# Side-chain replacements in a nanobody against a WYL domain-containing protein

A phenylalanine on a loop of the target, surrounded by nanobody side chains, is the most distinctive residue of this site. The target is a WYL domain-containing protein from Acidobacteriota.

Target sequence: MENFRQFEAGPDPFGRTWKVYFKWLQTAISLRHSDTVDVKFELRDDGTRMEKTIAMPHVDLLELSRKAGRPLTDAWCSRLAASHLKHLIETAEDLEKDLVTVSPEDLARYDAQFEEALHSARSH

Starting nanobody (VHH): QLQLVESGGGLVQAGGSMRLSCAASRNIVNDIAGWHRQAPGKQRELVAKIYLTDTSYADSVKGRFTISRDNTKNTVYLQMNSLKVEDTAVYYCAAREARSIAIYWGQGTQVTVSS

The two are predicted to dock like this:
């Protein structure tokens, strides 16, 4: 996903589309994870406003950065988090949670999707 | 939180009928409720939904399936008629508050249609 600052996610399983707005990124120590990069988004749908926090364990980001040859930047972390939130909305996974932690497998999948999208854009 | 429990699934012959029930742990009169299904190797798909008086159906089930609810029992139903082998799937009840993003799912009930 190129624009993590503002995007649409959906339709969800009931056909709703949400407008998503980036709020902030920060490093945090969570009670369930020692050290995470947390990204907060605001979601809007026809008068409804809510927030979601996407947490990514710092060790998993470092390992993906090393394996994929990606600089660990705020923008790269924010794009990974945005991709996961879009996935959650479209599949309705974990939507009852205010904070959702991303698996290493999902992080790798989203990064691979960025490379696929870049190749397509360069070809056209 | 909202808990949803499906019942009524099982084996049925093609051309037969079956009624699924979904019991909710609270009043869901103002929720969007629906049924989804997932066949082996396929993505979960919306089958039917109901909100207030409005219903909608997937094209593959129109005219054969009917969604309804009983607000006094906090229960949503799916009446499935003229069943086909391709209707074989795990059927999931789902519900969502109109002003929330959260979607709550049941554990699913297997429906198997034999030829």
């Amino acid at each position: 996903m190129e624009n993590f600052r503002q995007f649409e996610a959906g339709p969800d399983p009931f056909g709703r589309t949400w407008k998503v707005y980036f709020k902030w990124l920060q490093t945090a120590i969570s009670l369930r994870h020692s050290d995470t990069v947390d990204v907060k988004f605001e979601l809007r749908d026809d008068g409804t406003r809510m927030e979601k926090t996407i947490a990514m364990p710092h060790v998993d980001l470092l390992e993906l950065s090393r394996k994929a040859g990606r600089p660990l930047t705020d923008a790269w972390c924010s794009r990974l988090a945005a991709s996961h939130l879009k996935h959650l909305i479209e599949t309705a996974e974990d939507l009852e949670k205010d904070l959702v932690t991303v698996s290493p497998e999902d992080l790798a999948r989203y990064d691979a999707q960025f490379e696929e999208a870049l190749h397509s854009a360069r070809s056209h | 939180q909202l808990q949803l429990v499906e019942s009524g699934g099982g084996l049925v012959q093609a051309g037969g009928s079956m009624r699924l029930s979904c019991a909710a742990s609270r009043n869901i009169v103002n929720d969007i409720a629906g049924w989804h299904r997932q066949a082996p190797g396929k993505q979960r798909e919306l089958v039917a939904k109901i909100y207030l008086t409005d219903t909608s159906y997937a094209d593959s089930v129109k005219g054969r399936f009917t969604i309804s609810r009983d607000n006094t029992k906090n229960t949503v139903y799916l009446q499935m008629n003229s069943l086909k082998v391709e209707d074989t799937a795990v059927y999931y009840c789902a519900a969502r508050e109109a002003r929330s993003i959260a979607i709550y799912w049941g554990q699913g009930t297997q429906v198997t249609v034999s030829s």

Numbering runs sequentially along each chain and follows no antibody scheme. The phenylalanine is target F14, which initially meets binder I32 in CDR1, H36 in the framework, K49 in CDR2, and A94, R96 and I103 in CDR3. All structures and outcomes here come from computational predictions of the interface, and none is measured. Each candidate makes one replacement in the best design so far.

1. Would I regret ordering A to F at position 94? Prediction: Probably; modelled binding gets far worse. The CDR3 alanine rests against target F14, whereas the variant cannot be reliably placed on the target. A second ring probably has no room there.

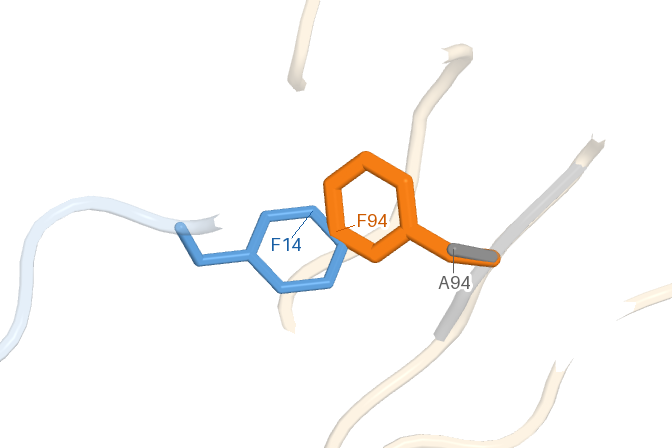
A to F at position 94, overlaid on the earlier pose, with the old side chain gray, the new one orange and target F14 blue. In every panel, a dashed line is a polar contact in that particular model; the text follows the consensus of the predictions, so the two can differ.

2. Could S to G at position 100 boost affinity? Prediction: Yes, stronger binding is expected. The CDR3 serine only grazes target R16, W18, T48 and M50, while the glycine backbone hydrogen-bonds to R16. Binder R96 gains a salt bridge with target D12, binder L46 meets target F14, and binder I101 trades target I89 for K52. The loop seems to settle differently, and this replacement is carried forward.

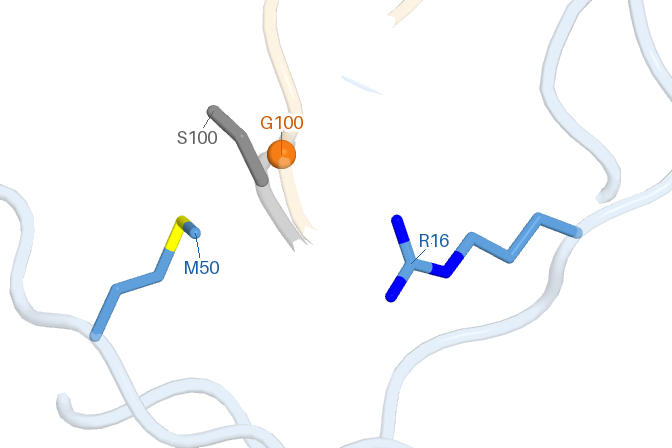
S to G at position 100, with target R16 and M50.

3. Should I to Y at position 101 count as a gain-of-binding variant? Prediction: No, it loses much of its computed binding. This CDR3 isoleucine lies against target W18, M50, K52 and L95, a mostly hydrophobic patch. Tyrosine yields no dependable bound arrangement, perhaps because its long, rigid side chain fits the patch poorly.

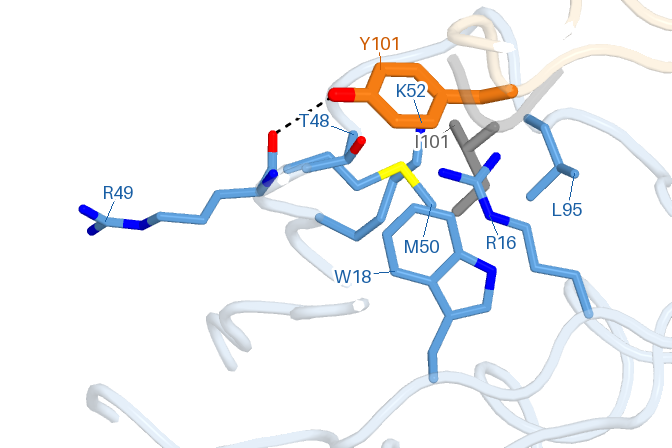
I to Y at position 101, with target residues including W18, M50, K52 and L95.

4. Does A to S at position 98 cost affinity? Prediction: No, modelled affinity is about the same. Either CDR3 residue only brushes target R16, so the added hydroxyl appears to have little to do. Alanine stays.

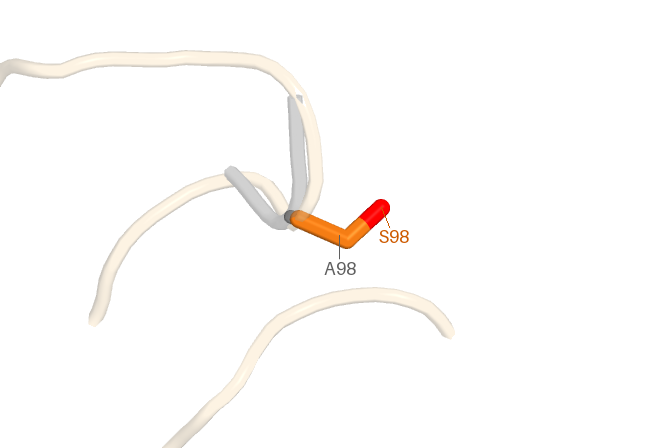
A to S at position 98, with no target residue close enough to draw.

5. Is A to L at position 94 an order I'd regret? Prediction: Probably; computed binding gets worse. Leucine reaches target P13 as well as F14, but binder H36 stops packing against F14. Binder R96 also loses its salt bridge, and binder I101 leaves target K52. As with phenylalanine, added bulk seems to crowd the site.

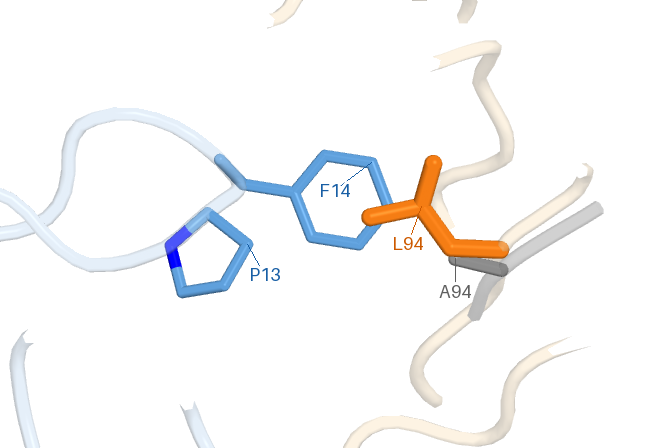
A to L at position 94, with target P13 and F14.

6. Could R to V at position 99 strengthen binding? Prediction: No, weaker binding is expected. Both CDR3 residues merely skim target R16, T48 and M50. Binder I101 loses its contact with target K52, but the contacts offer no clear explanation for the decline.

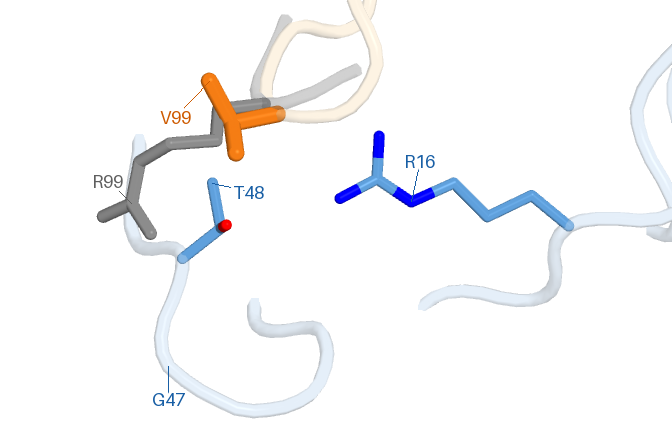
R to V at position 99, with target R16, G47 and T48.

7. Should R to Q at position 96 be considered a gain of binding? Prediction: Yes, it gains modelled binding. Arginine pairs with target D12 but holds its positive charge near target R16. Neutral glutamine hydrogen-bonds to both while still lying against F14 and R16. The backbones of binder E97 and A98 now bond to R16 too, and binder I101 returns from target K52 to I89. Relieved repulsion and new hydrogen bonds plausibly outweigh the lost salt bridge. Q96 joins G100 in the best design so far.

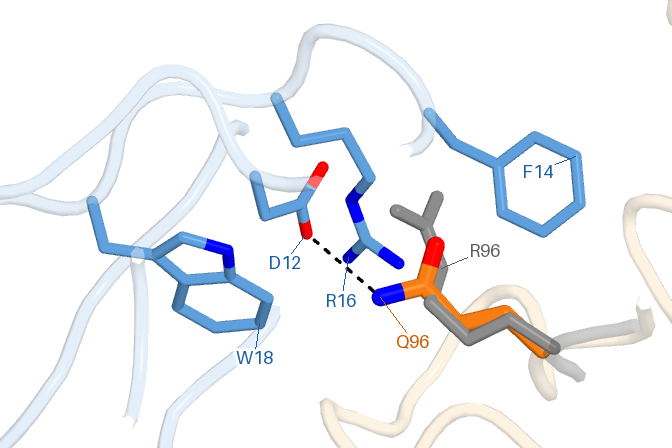
R to Q at position 96, with target D12, F14, R16 and W18.

8. Does the variant with I to W at position 101 lose affinity? Prediction: Yes, the computed loss is large. Tryptophan keeps isoleucine's contacts with target W18, M50, I89 and L95, adds L43, K52 and L85, and hydrogen-bonds to the L95 backbone. These gains do not explain the result, though the big ring may fit only with strain. Touching more of the target need not improve a design.

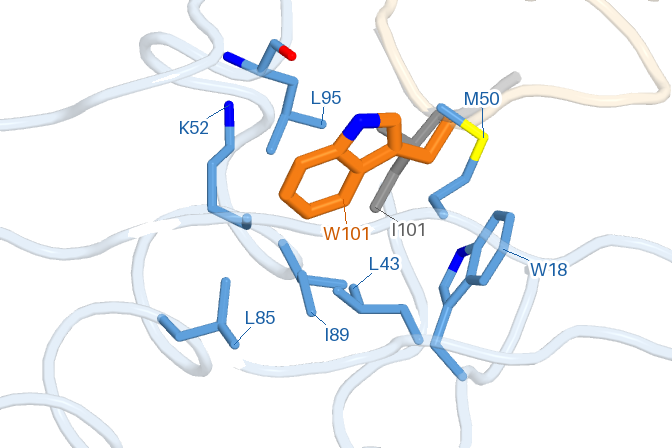
I to W at position 101, with target W18, L43, M50, K52, L85, I89 and L95.

9. Would I regret ordering E to Q at position 97? Prediction: Not really; modelled binding hardly changes. Both CDR3 residues bond to target R16 through the backbone, which suggests that the side-chain charge matters little. Glutamate stays.

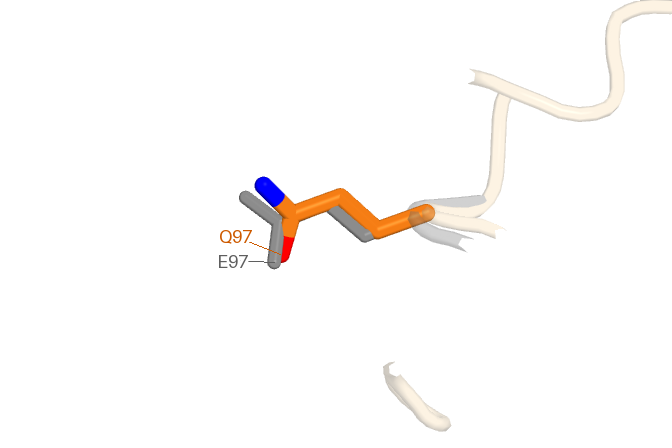
E to Q at position 97, with no target residue near enough to show.

10. Could G to E at position 100 boost affinity? Prediction: No, binding is expected to stay level. Glutamate preserves the backbone hydrogen bond to target R16, although binder E97 loses its own. The bond from position 100 apparently does not require glycine, which is nonetheless retained.

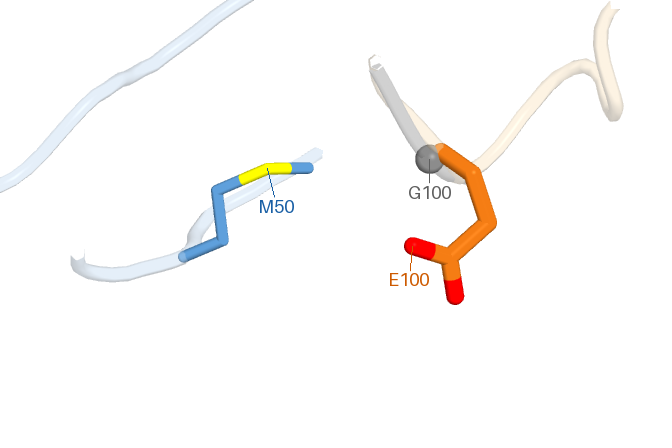
G to E at position 100, with target M50.

11. Should G to Y at position 34 count as a gain of binding? Prediction: No, computed binding falls sharply. This CDR1 glycine sits at the edge of contact with target F14, and with tyrosine no trustworthy complex emerges. The ring may occupy space that F14 needs.

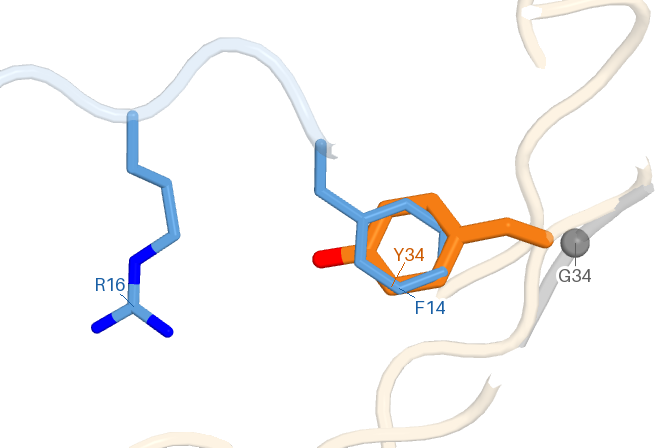
G to Y at position 34, overlaid on the earlier pose, with target F14 and R16.

12. Does G to D at position 100 lower affinity? Prediction: No, modelled affinity is preserved. Aspartate makes the same backbone bond to target R16 as glycine. As with glutamate, the negative charge brings no evident benefit, and glycine stays.

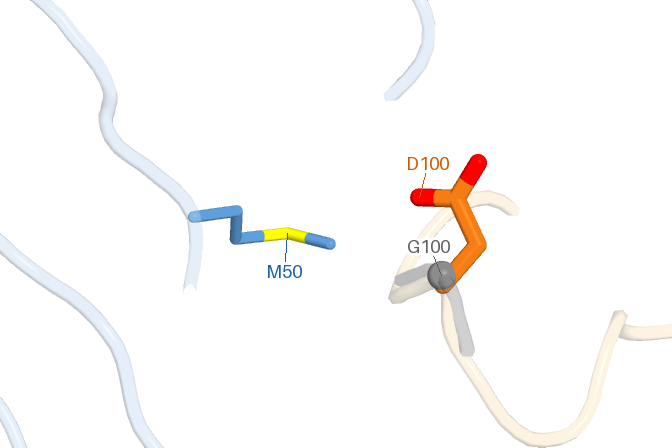
G to D at position 100, with target M50.

13. Is A to L at position 33 something I'd regret ordering? Prediction: Not really; computed binding is essentially unchanged. Both CDR1 residues make only glancing contact with target F14, so the extra bulk probably points elsewhere. Alanine is kept.

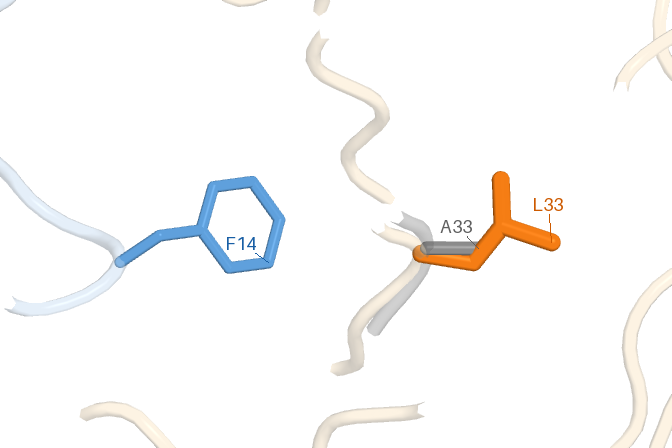
A to L at position 33, with target F14.

14. Could G to L at position 34 tighten binding? Prediction: No, far weaker binding is expected. Glycine lies just beside target F14, while the leucine variant finds no convincing position on the target. Even a nonaromatic side chain seems too large here.

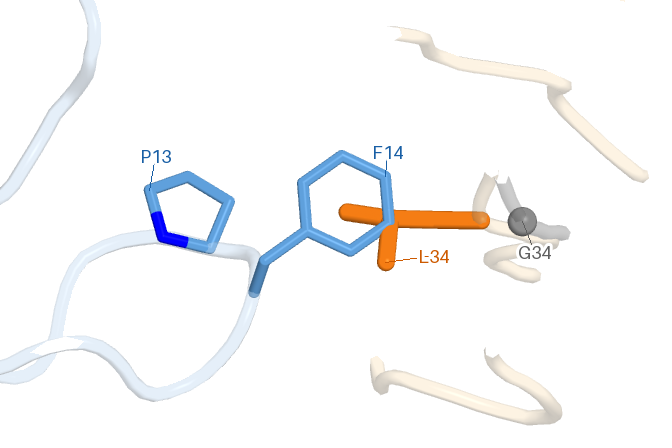
G to L at position 34, overlaid on the earlier pose, with target P13 and F14.

15. Is Q to Y at position 96 a gain-of-binding replacement? Prediction: No, modelled binding drops steeply. Tyrosine still lies against target F14 and R16 but lacks glutamine's hydrogen bonds to D12 and R16. Binder E97 and A98 lose their backbone bonds to R16, and binder I101 leaves target I89. Neutrality alone thus appears insufficient without the polar network.

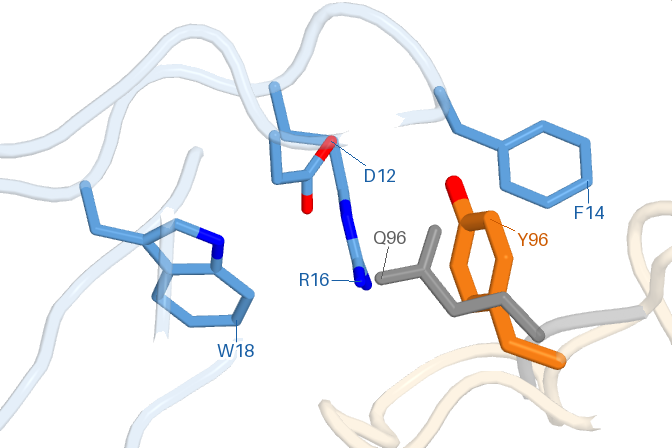
Q to Y at position 96, with target D12, F14, R16 and W18.

16. Does R to G at position 99 cost affinity? Prediction: No, computed affinity holds about steady. Arginine grazes target G47, T48 and M50, and glycine still grazes the latter two. The side chain seems dispensable, so valine's penalty may reflect its branched shape constraining the loop. Arginine stays.

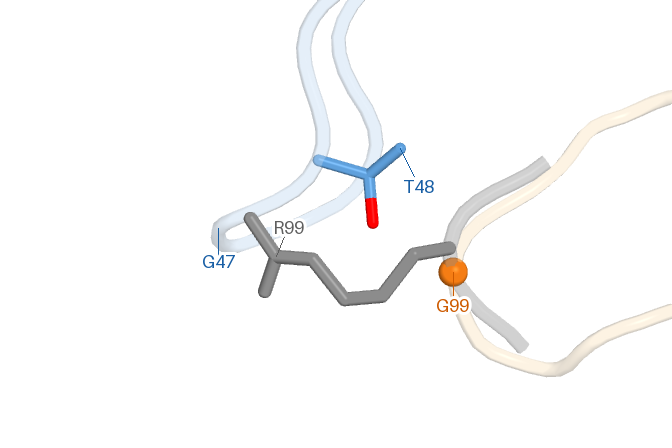
R to G at position 99, with target G47 and T48.

17. Would I regret ordering I to W at position 103? Prediction: Probably; modelled binding gets worse. Tryptophan keeps this CDR3 isoleucine's contacts with target P13, F14 and A92 and adds L95, which binder A102 loses. Binder Y104 meets target E96, and binder W105 gains packing and a hydrogen bond with the backbone at target A92. The contacts alone do not account for the decline.

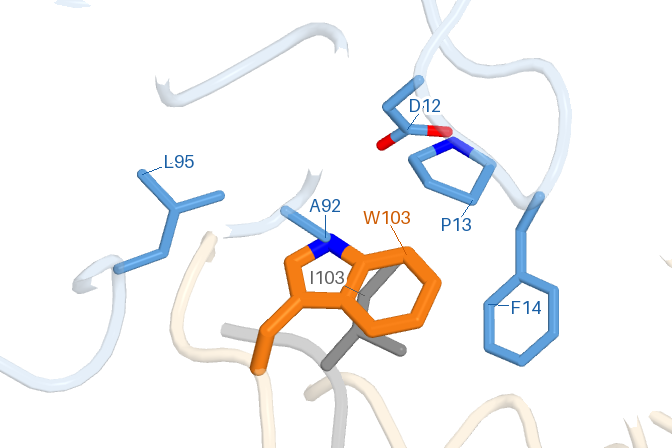
I to W at position 103, with target D12, P13, F14, A92 and L95.

18. Could G to M at position 34 boost affinity? Prediction: No, a large reduction is expected. Glycine's faint contact with target F14 gives way to a complex that cannot be modelled with confidence. Flexible methionine fares like tyrosine and leucine, suggesting that volume is the obstacle.

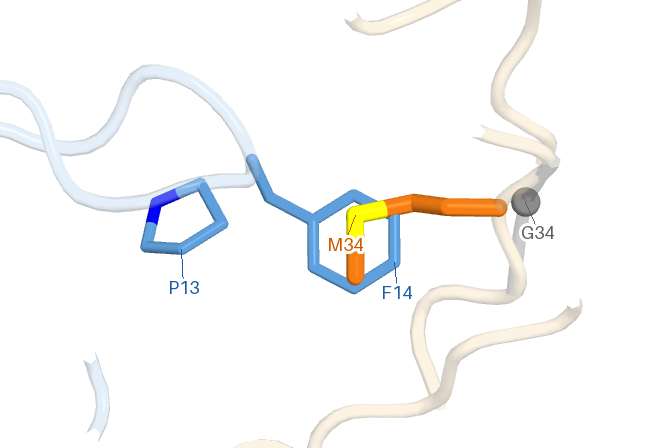
G to M at position 34, overlaid on the earlier pose, with target P13 and F14.

The best design overall carries S to G at position 100 and R to Q at position 96. Its predicted binding is far better than that of the starting nanobody, and its interface is modelled with moderate confidence.

Final nanobody: QLQLVESGGGLVQAGGSMRLSCAASRNIVNDIAGWHRQAPGKQRELVAKIYLTDTSYADSVKGRFTISRDNTKNTVYLQMNSLKVEDTAVYYCAAQEARGIAIYWGQGTQVTVSS

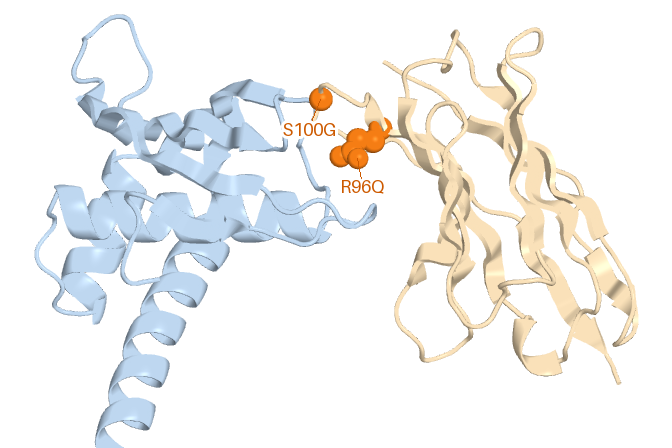
The whole final complex, with the target pale blue, the binder pale orange and the side chains that differ from the start as orange spheres.

What does this target want from a binder? The predictions favor a close-fitting pocket for target F14, lined by binder I32, H36, L46, K49, A94, Q96 and I103, with H36 and K49 hydrogen-bonding to the target loop's backbone. They favor keeping binder positions 34 and 94 small, as glycine and alanine.

Beside target D12 and R16, they favor a neutral hydrogen-bonding side chain, glutamine, at binder position 96, supported by backbone bonds to R16 from positions 97, 98 and 100. Those supporting positions tolerate some variation, with glycine, glutamate and aspartate doing about equally well at 100. Isoleucine is preferred at binder position 101, against the hydrophobic patch of target W18, M50, I89 and L95.

The predictions argue against bulk at binder positions 34 and 94, arginine or tyrosine at 96, valine at 99, serine at 100, and large aromatic rings at 101 or 103, even when those rings add contacts.